Researcher: The target is a bacterial helix-turn-helix transcriptional regulator, or one domain of it: MVHNSNFCPDFHKAVELIGRRWSGAILREMLAGASRFTEIRSAIPEISDRMLSERLKELEAAGIVTRRVYAETPVRVEYLLTTKGGALEKVVTAIGEWAEEWCGGSPAKKDPAAAAPPPSLRSG

The starting minibinder is: SRSLIARYDEDALMLLYAIYLSRRAGGDDDDDDDDEDDEEILSQLGITEEQFEELIEQYEEALS

This is the structural model for those sequences.
Amino acid sequence: MVHNSNFCPDFHKAVELIGRRWSGAILREMLAGASRFTEIRSAIPEISDRMLSERLKELEAAGIVTRRVYAETPVRVEYLLTTKGGALEKVVTAIGEWAEEWCGGSPAKKDPAAAAPPPSLRSG
Amino acid sequence: SRSLIARYDEDALMLLYAIYLSRRAGGDDDDDDDDEDDEEILSQLGITEEQFEELIEQYEEALS
């Protein structure tokens, strides 16, 4: 099949993965250092335990998160970001910055009529 | 008398209970749910299906 459009299946798959309900919030908490089920659960008050477990399974299946079981007494469980998962930091940060400017209140901080496009990162 | 609950820390217990609730809520058409993933989690935690059922009974009793 010849692709004559700008559709990118890899981009679509990435958006469908991180755009599942609660997945972005979970990733954001894990990028901030959360690794325990109870820790993540407490940081997202509206998520249910069932939903958190299901989202973590999906993220693990996608290679973004790994479950670590410490065979101690008692047995402990942690969830850690893989290298692939950690690479999402820039994506999650950009979403958060966009949301802060456009979803969190007045857009007065950006004047679209007077503003040039966002500055390139020549030096920054 | 011997509690399966004591074998697991709070995070592991909440994960196990969340799996139980997911199984109950999964409905009749588990076509998108992968039971093999749940079985893998239980295996990694060192618990058989029979022990899991007993653990859930103990955990629900402790919650009541």

Where does it sit?

Modeller: Its two helices and a loop cover target helices bearing Phe37, Thr38 and Lys57, strands bearing Arg67, Val77 and Tyr79, and the Val75 loop. All structures and binding effects here, however plausible, are predictions rather than measurements.

Researcher: In the binder, do glutamate in place of Asp11 and tryptophan in place of Ile41 undermine binding?

Modeller: Yes, severely, in the prediction. Asp11 hydrogen-bonds to target Thr38, and Ile41 rests against target Lys57 and Arg67. The larger replacements may not fit, but no reliable pose emerges. The starting design remains the reference, our best so far.

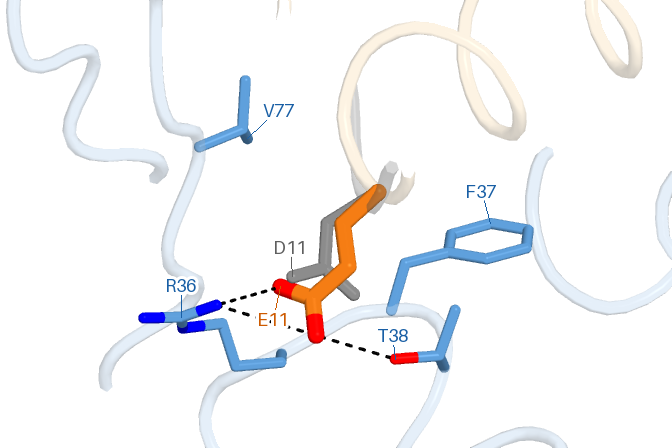
Glutamate in place of Asp11 near target Arg36 and Thr38, with the old side chain gray, the new orange and target residues blue. The close-ups each come from a single predicted structure, whose polar contacts are dashed; the description keeps to bonds found in a majority of the models.

Researcher: Does the variant with isoleucine in place of both Ala6 and Tyr8 outperform the reference?

Modeller: No, it is predicted to underperform badly. In the binder's loop, Ala6 grazes target Pro74 and Tyr8 leans on target Val75. The variant's placement is uncertain, leaving the cause open.

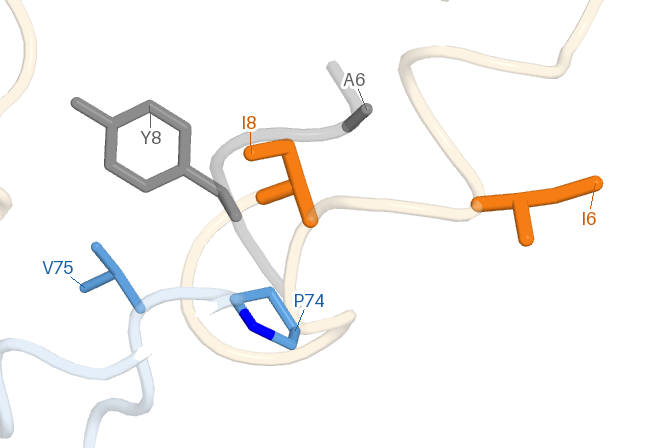
Isoleucine in place of Ala6 and Tyr8, near target Pro74 and Val75.

Researcher: Could aspartate in place of Glu10, alanine in place of Met14 and glutamate in place of Leu15 tighten the hold?

Modeller: No, the modelled hold is looser. Position 10 stays peripheral, while position 14 loses target Thr38 and Arg41. Glu15 trades packing against target Phe37 for a salt bridge to Arg67 and a hydrogen bond to Tyr79, which may not repay burying a charge.

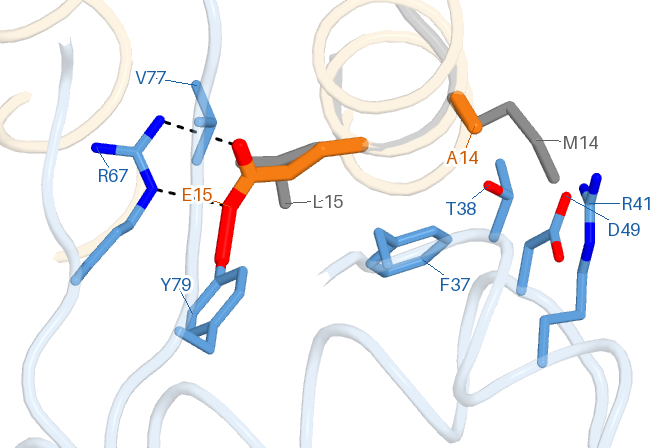
Glutamate in place of Leu15 and alanine in place of Met14, near target Phe37, Arg67 and Tyr79.

Researcher: Should I expect valine in place of Tyr8, glutamate in place of Asp11 and aspartate in place of Leu15 to leave binding intact?

Modeller: Expect it to worsen greatly. The original residues meet target Val75, Thr38 and Phe37 respectively. Disturbing them together yields no dependable pose.

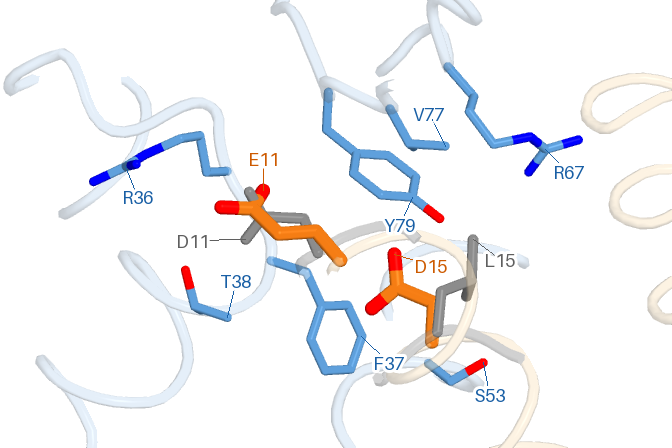
Glutamate in place of Asp11 and aspartate in place of Leu15, overlaid on the reference pose near target Phe37 and Thr38.

Researcher: Verdict on isoleucine in place of Arg7 and phenylalanine in place of Tyr8?

Modeller: Strongly detrimental, as computed. Arg7 hydrogen-bonds backbone to backbone with target Val75, which Tyr8 also touches. Both contacts look possible with the replacements, so they don't explain why the pose becomes uncertain.

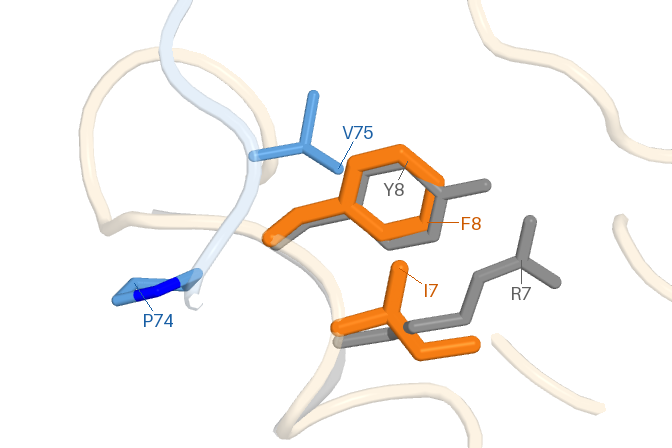
Isoleucine in place of Arg7 and phenylalanine in place of Tyr8, near target Val75.

Researcher: Does methionine in place of both Leu15 and Asp37 undermine what the reference does well?

Modeller: No, it is predicted to build on it. Leu15 reaches only target Phe37, whereas the longer, flexible Met15 also reaches Val77 and Tyr79, apparently filling a hydrophobic patch. On the binder's second helix, Met37 lies against target Lys57, which Asp37 only brushes. Either could help, and both carry forward.

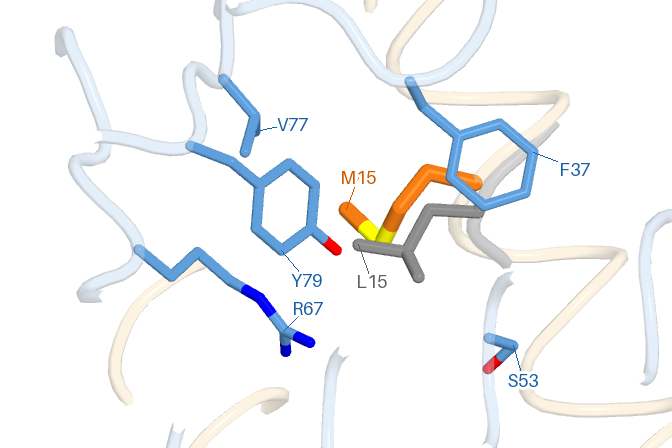
Methionine in place of Leu15, near target Phe37, Val77 and Tyr79.

Researcher: Is it correct that phenylalanine in place of Tyr8 with glutamine in place of Asp11 outperforms this new reference?

Modeller: No, predicted binding is far worse, with no trustworthy pose. Tyr8 meets target Val75, while Asp11 now pairs with target Arg36 and hydrogen-bonds to the backbone of Phe37 and Thr38. Longer, uncharged glutamine probably cannot reproduce that network.

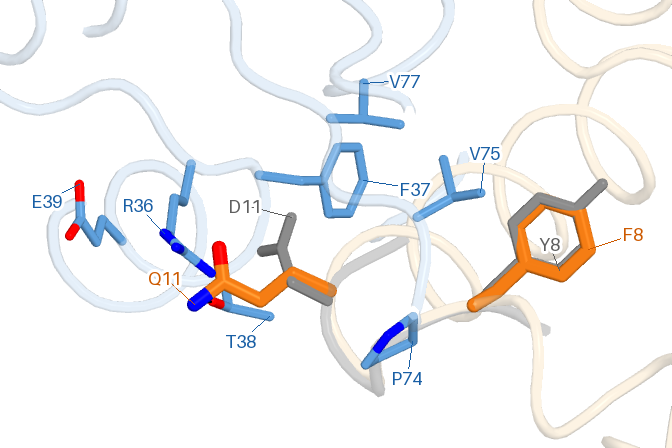
Glutamine in place of Asp11 and phenylalanine in place of Tyr8, near target Arg36, Thr38 and Val75.

Researcher: Could alanine in place of Met14, lysine in place of Arg24 and serine in place of Asp34 give a tighter hold?

Modeller: Yes, a tighter predicted hold, and this becomes the reference. Position 14 gives up packing against target Thr38, position 34 loses a salt bridge to target Lys57, and position 24 makes no lasting contact either way. These contacts don't explain the gain.

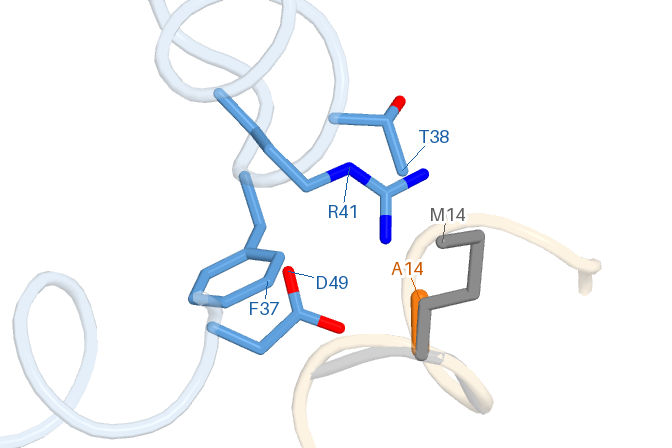
Alanine in place of Met14, near target Phe37, Thr38 and Arg41.

Researcher: Should leucine in place of Ile19 and valine in place of Leu45 leave binding intact, or alter it?

Modeller: Expect an improvement, and both changes stay. Ile19 only skims target Ser53, but Leu19 settles against target Lys57, perhaps along its hydrocarbon stem. That may outweigh the shorter Val45 drawing back from target Val69.

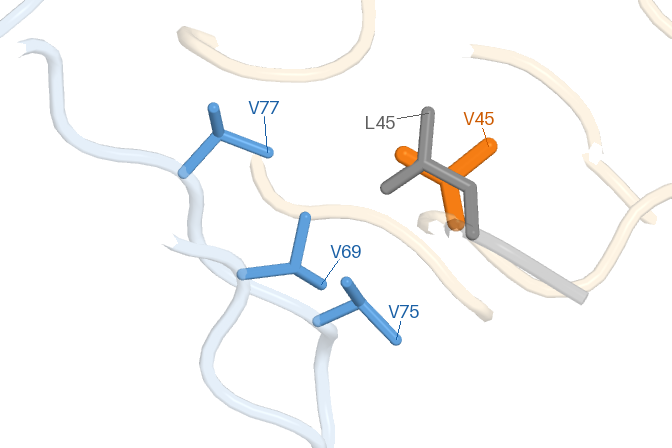
Valine in place of Leu45, near target Val69 and Val77.

Researcher: Verdict on tyrosine in place of Asp11 and histidine in place of Ser22?

Modeller: Highly detrimental in the model, with no settled pose. Ser22 has only glancing contacts around target Glu54, so exchanging Asp11's compact charged group for a bulky ring is the likelier cause.

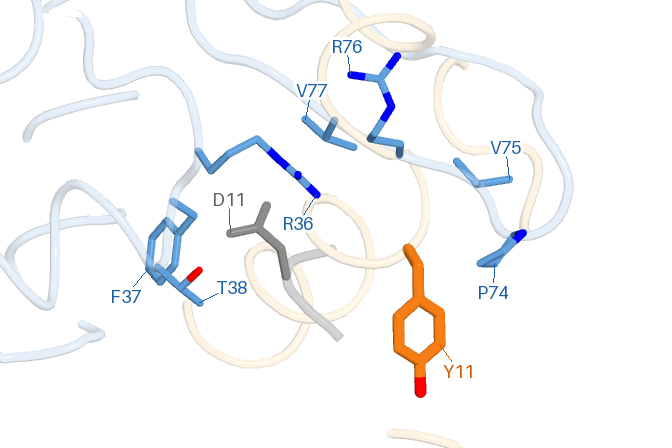
Tyrosine in place of Asp11, overlaid on the reference pose near target Arg36 and Thr38.

Researcher: Do tryptophan in place of Leu21 and arginine in place of Ile41 undermine the reference?

Modeller: Yes, predicted binding falls sharply. Position 21 stays marginal. Arg41 keeps isoleucine's partners and adds a salt bridge to target Glu60, but brings positive charge close to target Arg67. Repulsion may contribute, as may binder Met37 losing target Lys57.

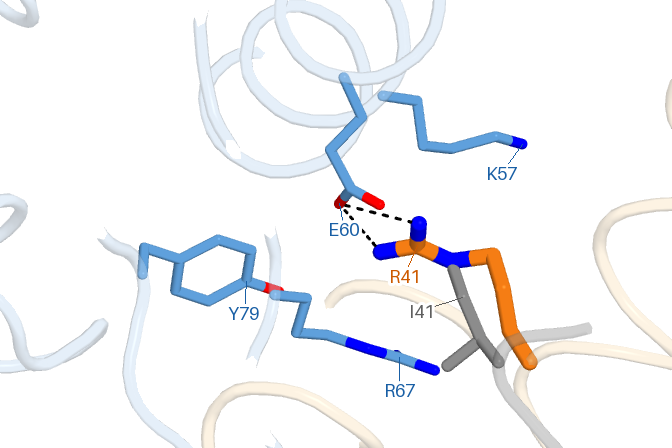
Arginine in place of Ile41, near target Lys57, Glu60 and Arg67.

Researcher: Does lysine in place of Arg7 with phenylalanine in place of Gln44 outperform the reference?

Modeller: No, it falls far short in the prediction. Lys7 keeps the backbone bond to target Val75 and adds packing there. Phe44 cannot make glutamine's hydrogen bond to target Arg67, a plausible source of the loss.

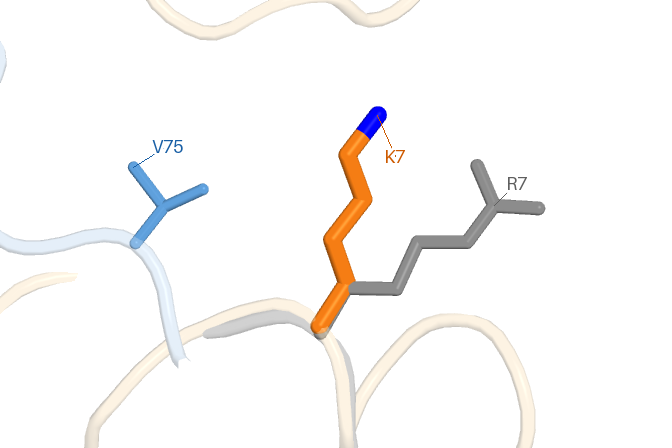
Lysine in place of Arg7, near target Val75.

Researcher: Could tyrosine in place of Met15 and threonine in place of Ile41 tighten the hold?

Modeller: No, the computed hold is far looser and the pose unresolved. Rigid tyrosine may fit poorly where Met15 meets target Phe37, and threonine offers target Lys57 and Arg67 less nonpolar surface.

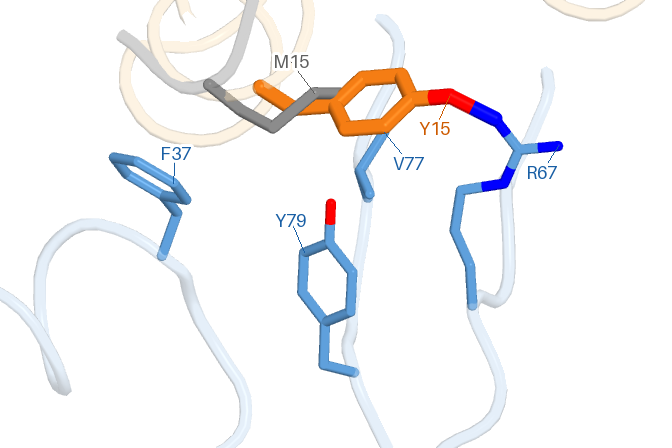
Tyrosine in place of Met15, near target Phe37, Val77 and Tyr79.

Researcher: Should I expect glycine in place of Ala18 and glutamate in place of Gln44 to leave binding intact?

Modeller: Expect it to worsen. Glu44 turns the hydrogen bond with target Arg67 into a salt bridge, but Gly18 loses alanine's packing against target Phe37 and Asp49 and may destabilize the first helix. Binder Asp11 also loses target Phe37.

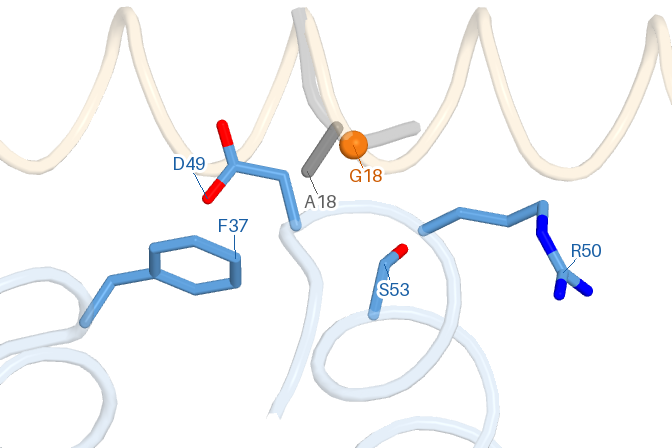
Glycine in place of Ala18, near target Phe37 and Asp49.

Researcher: Verdict on aspartate in place of Gly27, glutamate in place of Gln44 and leucine in place of Val45?

Modeller: Neutral, as predicted, so the reference stands. Loop position 27 still makes no stable contact, Glu44 again pairs with target Arg67, and Leu45 regains target Val69. This suggests glycine is the problem in the previous trial.

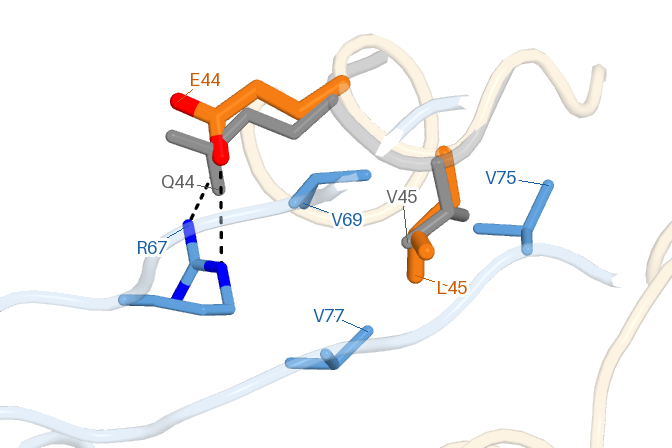
Glutamate in place of Gln44 and leucine in place of Val45, near target Arg67 and Val69.

Researcher: Do phenylalanine in place of Tyr8 and tyrosine in place of Asp11 undermine binding?

Modeller: Yes, heavily, in the model, and no convincing pose remains. Phe8 might still reach target Val75, but Tyr11 lacks aspartate's charge for pairing with target Arg36.

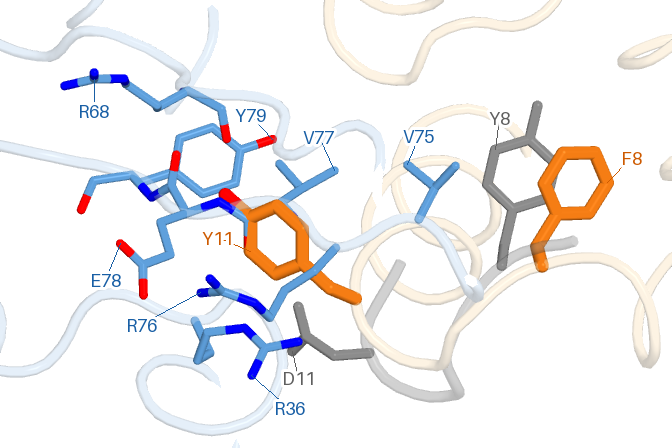
Tyrosine in place of Asp11 and phenylalanine in place of Tyr8, overlaid on the reference pose near target Arg36 and Val75.

Researcher: Do aspartate in place of Glu10, valine in place of Ala12 and isoleucine in place of Met15 together outperform the reference?

Modeller: No, predicted binding is much poorer. Asp10 only grazes target Thr38, Val12 gains packing against target Arg76 and Val77, and Ile15 keeps methionine's partners. However, binder Ala18 loses target Phe37, and binder Leu19 and Ile41 lose target Lys57, so the branched side chains may shift the helices.

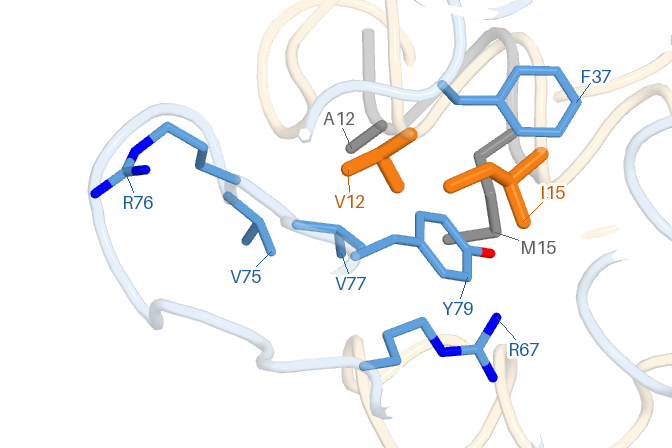
Isoleucine in place of Met15 and valine in place of Ala12, near target Phe37, Arg76 and Val77.

Researcher: Could leucine in place of Arg7 and tyrosine in place of Met15 give a tighter hold?

Modeller: No, a much looser one is predicted. Leu7 retains the backbone bond to target Val75. Tyr15 gains a hydrogen bond to target Tyr79 but loses Val77, and binder Ile41 leaves target Lys57, again suggesting the ring fits poorly.

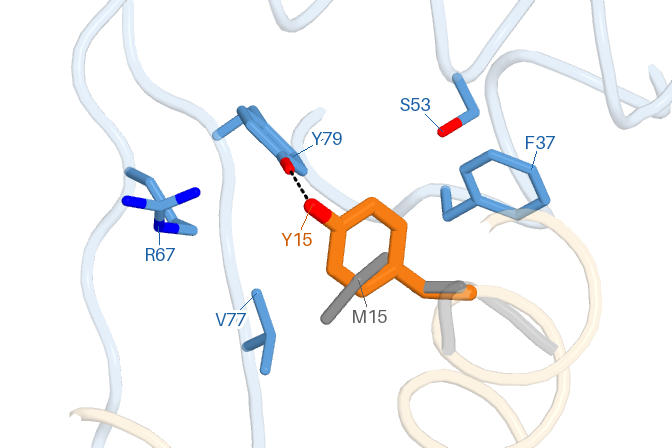
Tyrosine in place of Met15, near target Phe37, Val77 and Tyr79.

Researcher: Which design is best overall?

Modeller: The one carrying Ala14, Met15, Leu19, Lys24, Ser34, Met37 and Val45. Its interface is confidently modelled, and it is predicted to bind far better than the start: SRSLIARYDEDALAMLYALYLSRKAGGDDDDDDSDEMDEEILSQVGITEEQFEELIEQYEEALS

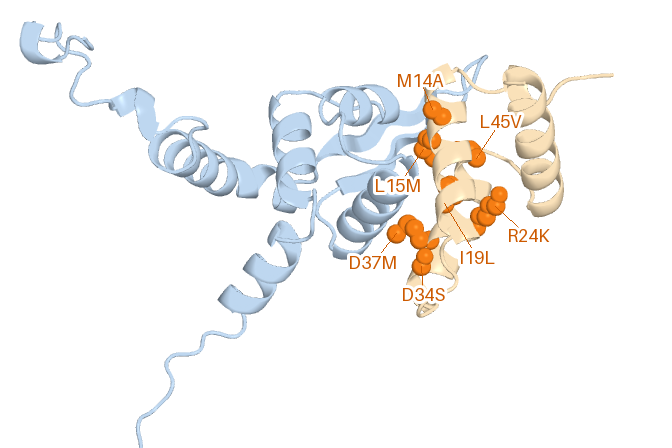
The final complex, with the target pale blue, the binder pale orange and side chains that differ from the start as orange spheres.

Researcher: What does this target want from a binder?

Modeller: The predictions favor a short, acidic Asp11 against target Arg36, Phe37 and Thr38, and a flexible, hydrophobic Met15 across target Phe37, Val77 and Tyr79, with Ala18 alongside. They favor keeping Tyr8 and the loop's backbone bonds at target Val75. Around target Lys57 they prefer nonpolar Leu19, Met37 and Ile41, with Asp38 supplying a salt bridge, and at binder position 44 a polar partner for target Arg67.

They disfavor variants that replace Tyr8 or Asp11, or put an acid or tyrosine at 15, glycine at 18, or arginine, tryptophan or threonine at 41. Every trial combines changes, so each single-position preference remains an inference.